Tuning a minibinder against a single-stranded DNA-binding protein

The surface this binder covers is a stretch of beta strands and adjoining loops, where a tryptophan and several aliphatic side chains lie among polar and positively charged ones. It belongs to a single-stranded DNA-binding protein from Halanaerobiales, and the 75-residue minibinder lays two helices across it.

Target sequence: MLNHIVLIGRLVRDPELRYISNGTAVSNFTLAVERNYTNQQGERDVDFIRIVTWRKLAETCAHHLGKGRLVAVEGSLQISSSEKDGRTYTNPQVIANEVRFLDWPNDNNRDNRSTNNTNATNNNNNDSGNDTTDNFDIDDNFDVPF

Starting binder: DGDGEGGDEADIEARFMMNAMVHRLEEMVEDGESKEEIRQTAAAFKRDFPKETDNEKLIREFRRRVDRILRKLDQ

Here is the predicted structure of the unmutated complex.
Amino acid sequence: MLNHIVLIGRLVRDPELRYISNGTAVSNFTLAVERNYTNQQGERDVDFIRIVTWRKLAETCAHHLGKGRLVAVEGSLQISSSEKDGRTYTNPQVIANEVRFLDWPNDNNRDNRSTNNTNATNNNNNDSGNDTTDNFDIDDNFDVPF
Amino acid sequence: DGDGEGGDEADIEARFMMNAMVHRLEEMVEDGESKEEIRQTAAAFKRDFPKETDNEKLIREFRRRVDRILRKLDQ
């Protein structure tokens, strides 16, 4: 059987990060995904999709992503049902296997890093002085264009 | 039957977490991870999920789904 979903969209707000009692990280965020067509008012409708990430991916997302960031998400679509007062509610979410950061790859970000540092978790490419593991800057090795 | 109306918005978040935890365990089973690792993860999830909600019906639903997964390990 096949359950594979790919979404491209922007974060509605900063990710939330939690730790389970065994130390496992889990993070969630909501992705805004525009539809390919306009409605009768000339606007594109937006789907809001909850994304869940586990373990190292959760930490990477929570540390590097923030409101408005553009990402590609690959994972599994999960839909559950609940019943309340005789009504059925559906609760869709995506369990991510991969999240790829689709920031602009040209070096304009280097010149503007100090001005737009609020989108990241204080860990931009140049701000390495006092957080832990500064030599462990993910952007050096894993910041591929896709 | 006293739990029919509780915690609307908090229960939405708890349901998302329940479904993510259950899915994670199911994925571990299908990927062939060790039975011991799956049981230890399930135990941690059972310990943590009641922190997400006071809704006892939801907590029982969660435990039932986890126990169903653990029974698959014995096959």

Structures and binding effects here are all computed, not measured, and reflect how a structure prediction model judges the interface. Each trial mutates the current lead, initially the starting binder.

Problem: Binder E13, in helix 1, forms a salt bridge with target R50. What does E13H do?

Solution: The modelled interaction stays about the same, and the lead is unchanged. Histidine hydrogen-bonds to R50, which probably makes up for the lost charge pair.

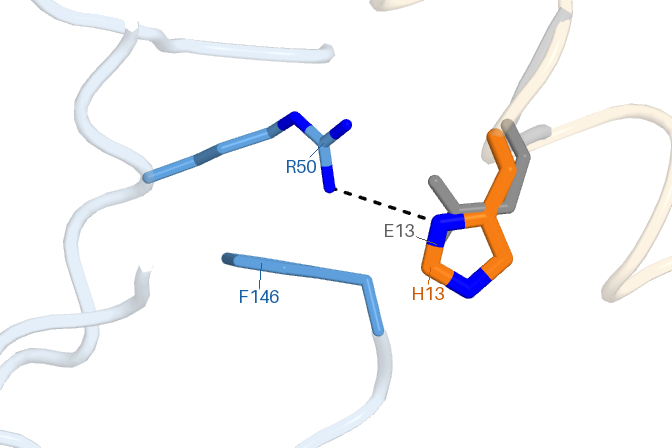
E13H near target R50 and F146, with the old side chain gray, the new one orange and target residues blue. Dashes in these pictures mark polar contacts in a single prediction; some don't hold up in repeat predictions, and the text doesn't count them.

Problem: Binder E5 has no steady target contact, while A44 in helix 2 rests against target N22. What happens with E5M + A44M?

Solution: The pair is predicted to destabilize the complex greatly, leaving no reliable pose. Methionine may crowd the N22 loop, but the mutations are not separated here.

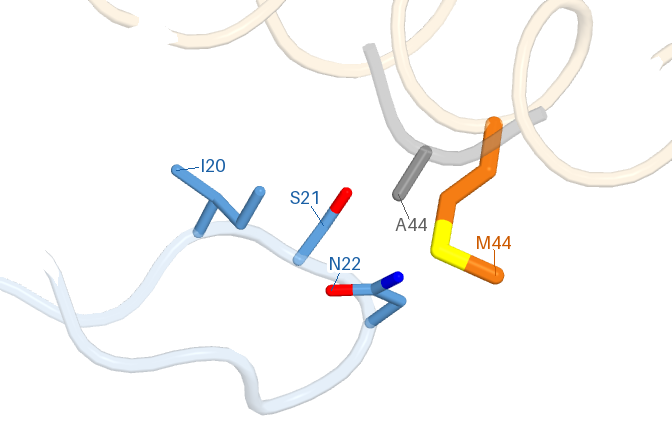
A44M beside target I20, S21 and N22.

Problem: Binder F45, in helix 2, nestles against target I20 and W54. How does F45Y fare?

Solution: The modelled interaction gets much weaker, and the binder's placement becomes uncertain. Tyrosine adds only a hydroxyl, which probably finds neither room nor a partner between these hydrophobic residues.

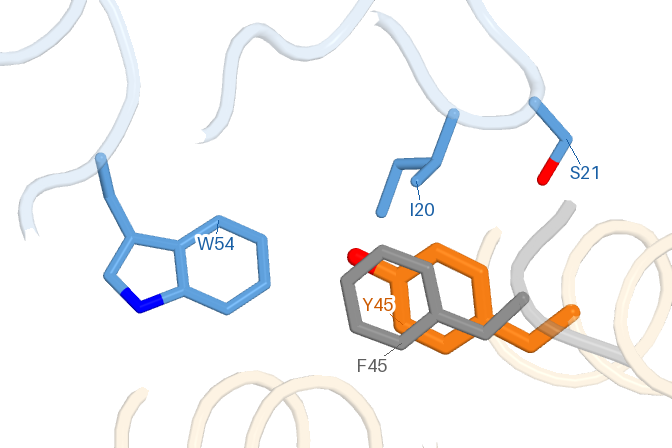
F45Y with target I20, S21 and W54.

Problem: What does A44V alone do to the binder's contact with target N22?

Solution: A large destabilization is predicted, with no dependable pose. The gap beside the loop seems too tight even for valine, whose branched side chain also suits helices less well than alanine.

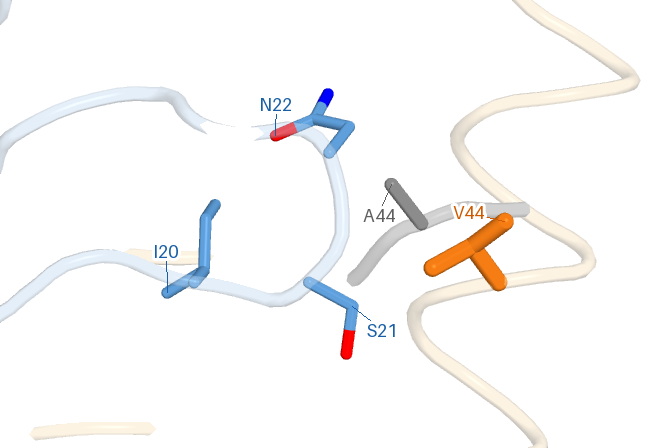
A44V next to target I20, S21 and N22.

Problem: Binder R24, in helix 1, lies against target W54 and close to target R55, another positive charge. What follows from R24H?

Solution: The modelled interaction gets stronger, and this becomes the current lead. H24 still leans on W54, so the mostly neutral ring probably eases repulsion from R55 while preserving the packing.

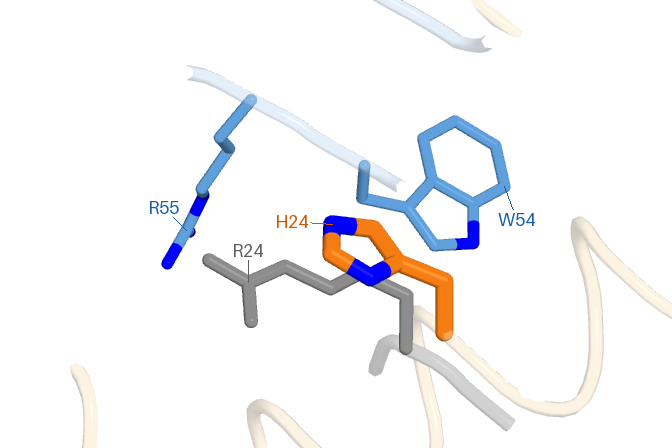
R24H alongside target W54 and R55.

Problem: Binder A20, in helix 1, sits against target V52, and T41 in helix 2 grazes target N22. What about A20L + T41M?

Solution: Together they make the modelled interaction far weaker, with no trustworthy pose. Both side chains grow, so either could be forcing the surfaces apart.

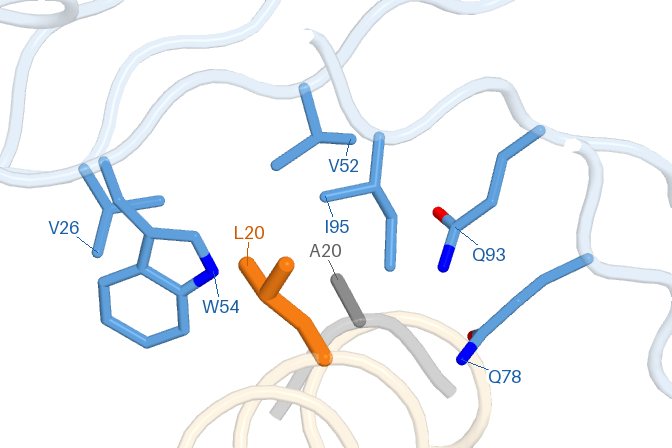
A20L among target V26, V52, W54 and I95.

Problem: What does A20L do by itself, at that same contact with target V52?

Solution: It is predicted to destabilize the complex severely, again without a settled pose, so T41M is not needed for the loss. Leucine suits a hydrophobic neighbor chemically, but there is probably too little space.

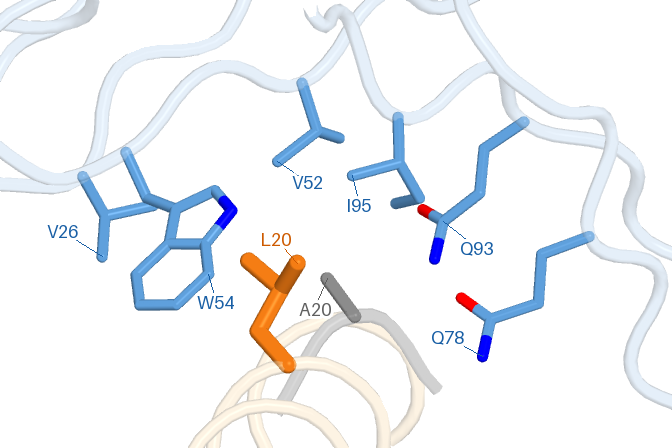
A20L with target V52, W54, Q78 and Q93.

Problem: Binder E13 pairs with target R50. D48, in helix 2, touches target I20 and S21, hydrogen-bonding to the serine's side chain and backbone. How does E13R + D48E turn out?

Solution: The modelled interaction weakens sharply, and no clear pose emerges. Arginine could repel R50, and the longer glutamate could overshoot S21; either or both may be responsible.

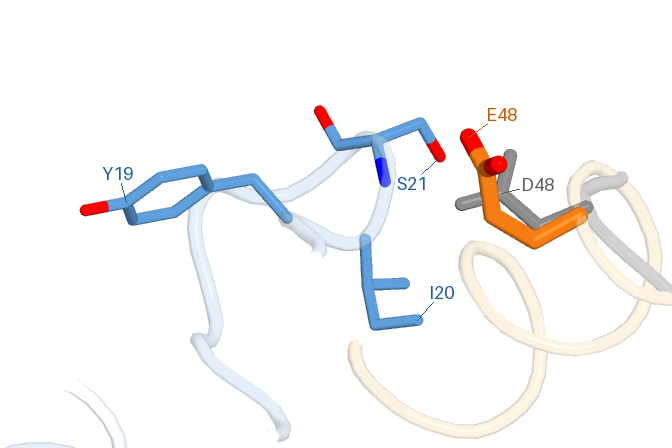
D48E laid onto the earlier design's pose, near target Y19, I20 and S21.

Problem: Binder E13 and E52 form salt bridges with target R50 and R18, respectively. What is the effect of E13D + E52V?

Solution: The prediction is a much less stable complex. D13 keeps its salt bridge, whereas V52 only brushes R18. The lost charge pair is the likelier cause, though neither mutation is tested alone.

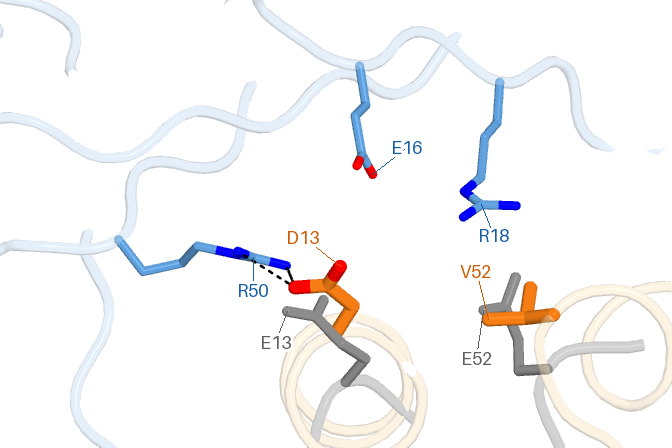
E13D + E52V with target E16, R18 and R50.

Problem: Binder E5, near the start of helix 1, makes no lasting contact with the target. What comes of E5F?

Solution: The mutation is predicted to stabilize the complex and joins R24H in the current lead. F5 has no steady partner either, so the contacts do not explain the gain.

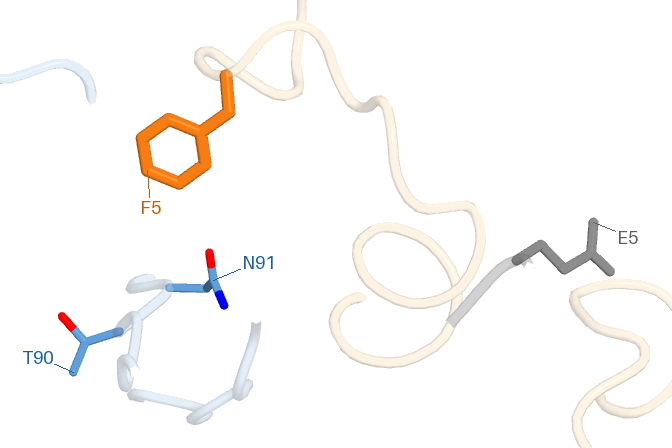
E5F near target T90 and N91, with the old binder laid onto the new pose.

Problem: In the current lead, R15 in helix 1 only skims target S80 and S81. How does R15N compare?

Solution: The modelled interaction is essentially unchanged, and the lead keeps arginine. N15 makes no steady contact, suggesting that those glancing touches contribute little in this design.

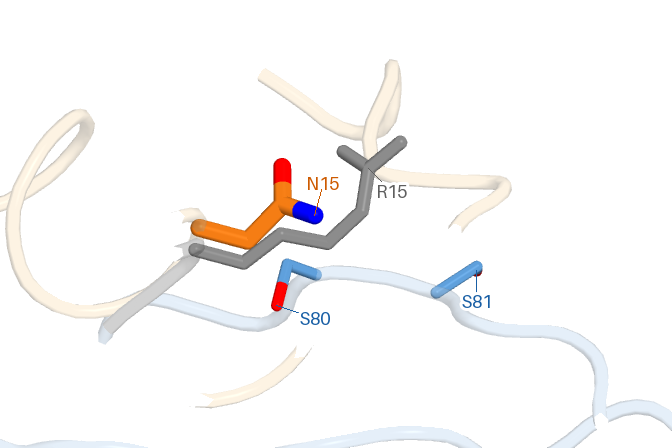
R15N beside target S80 and S81.

Problem: Binder H24 now rests against both target W54 and R55. What does H24S do?

Solution: The modelled interaction becomes far weaker, and the pose is no longer dependable. Serine also avoids the positive charge but is probably too small to cover W54, as both arginine and histidine do.

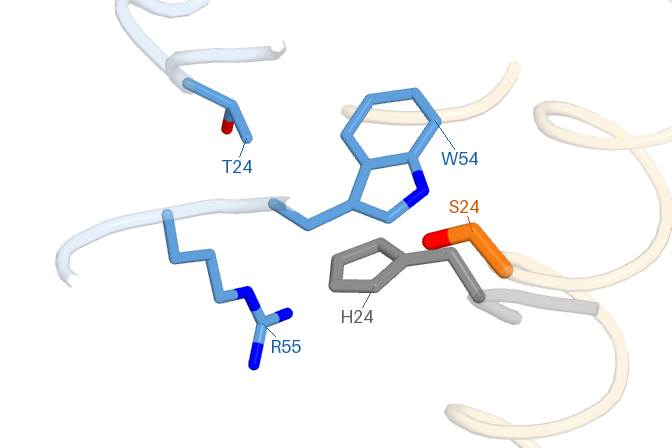
H24S with target T24, W54 and R55.

Problem: Binder E13 pairs with target R50, and A20 fits against target V52 and W54. What results from E13P + A20M?

Solution: This combination is predicted to destabilize the complex heavily, with no convincing placement. Proline cannot form the salt bridge and may distort helix 1, while methionine may crowd the site as leucine seems to. Their shares are unknown.

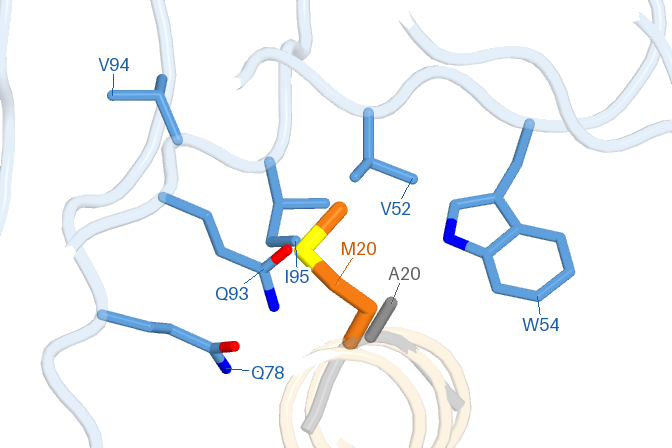
A20M laid onto the earlier design's pose, among target V52, W54, Q93 and I95.

Problem: In helix 1, binder E27 lightly touches target S76 and N97, and M28 grazes target R55. How does E27Y + M28Q perform?

Solution: The modelled interaction gets weaker, so the lead stands. Y27 finds no steady partner, Q28 still grazes R55, and binder M17 gains contact with target V26. These shifts offer no clear explanation.

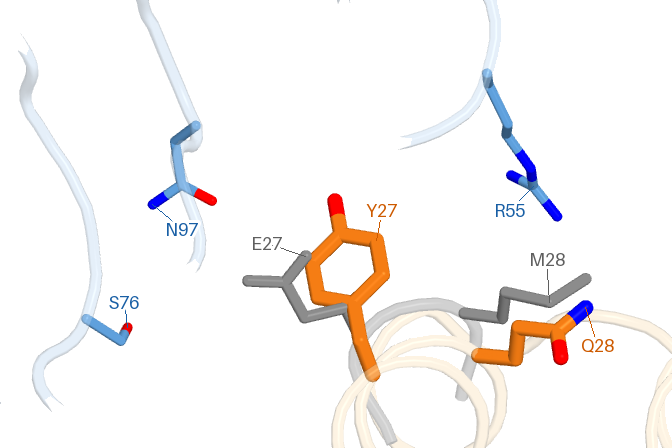
E27Y + M28Q near target R55, S76 and N97.

Problem: Binder E27 brushes target S76 and N97, while Q40 in helix 2 has no regular target contact. What happens with E27Q + Q40N?

Solution: A more stable complex is predicted, and both mutations enter the current lead. Q27 has no steady contact and N40 just reaches target N22. That hardly accounts for the gain, and neither mutation can be credited alone.

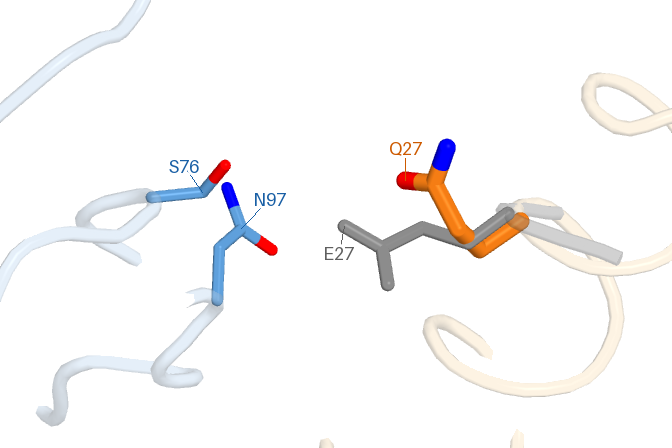
E27Q with target S76 and N97.

Problem: Binder R15 now lies against target S82, and E33, in the loop between the helices, forms a salt bridge with target R55. What does R15N + E33D do?

Solution: The modelled interaction weakens, and the pair is dropped. D33 keeps the salt bridge, while N15 only skims target S80, S81 and S82. R15N makes little difference in the earlier lead, so the cost could come from the shorter acid or from losing this lead's closer S82 contact.

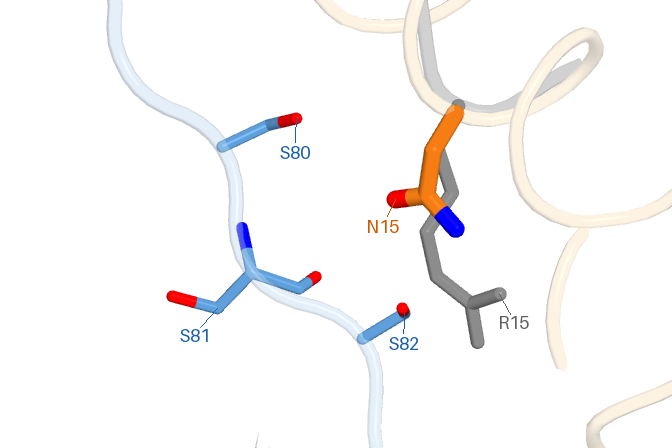
R15N beside target S80, S81 and S82.

The best design overall carries E5F + R24H + E27Q + Q40N. Its modelled interaction is far stronger than the starting binder's, and its interface is predicted with confidence.

Final binder: DGDGFGGDEADIEARFMMNAMVHHLEQMVEDGESKEEIRNTAAAFKRDFPKETDNEKLIREFRRRVDRILRKLDQ

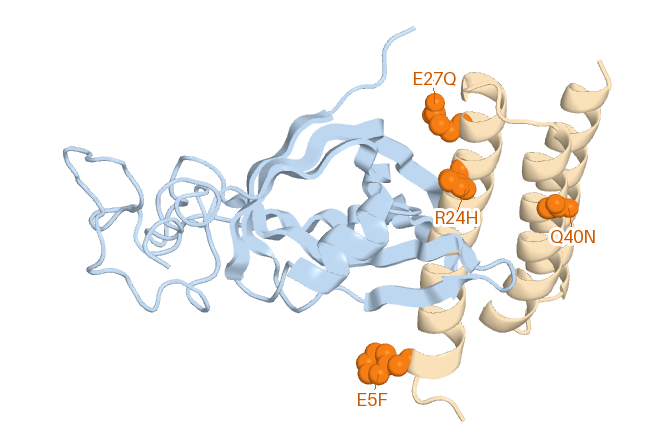
The whole final complex, with the target pale blue, the binder pale orange and side chains that differ from the start as orange spheres.

The predictions favor close packing around target W54, supplied by binder A20, M21, H24 and F45. Keep alanine at 20 and at 44, which faces target N22, and phenylalanine at 45. At 24, histidine does best of the residues tried, apparently offering enough bulk without a full positive charge beside target R55. Binder F16, N19 and H23 cover the strands around target Q78, S80, Q93 and I95, although no trial tests them.

Around this core, the favored design pairs binder E13, E33 and E52 with target R50, R55 and R18, and hydrogen-bonds R47 and D48 to target S21. Histidine can stand in at 13, while the evidence for keeping 33, 48 and 52 comes only from paired mutations. F5 and the Q27 and N40 pair are favored for unclear reasons. Above all, the predictions argue against larger side chains at 20 and 44, an added hydroxyl at 45, and shrinking 24 to serine.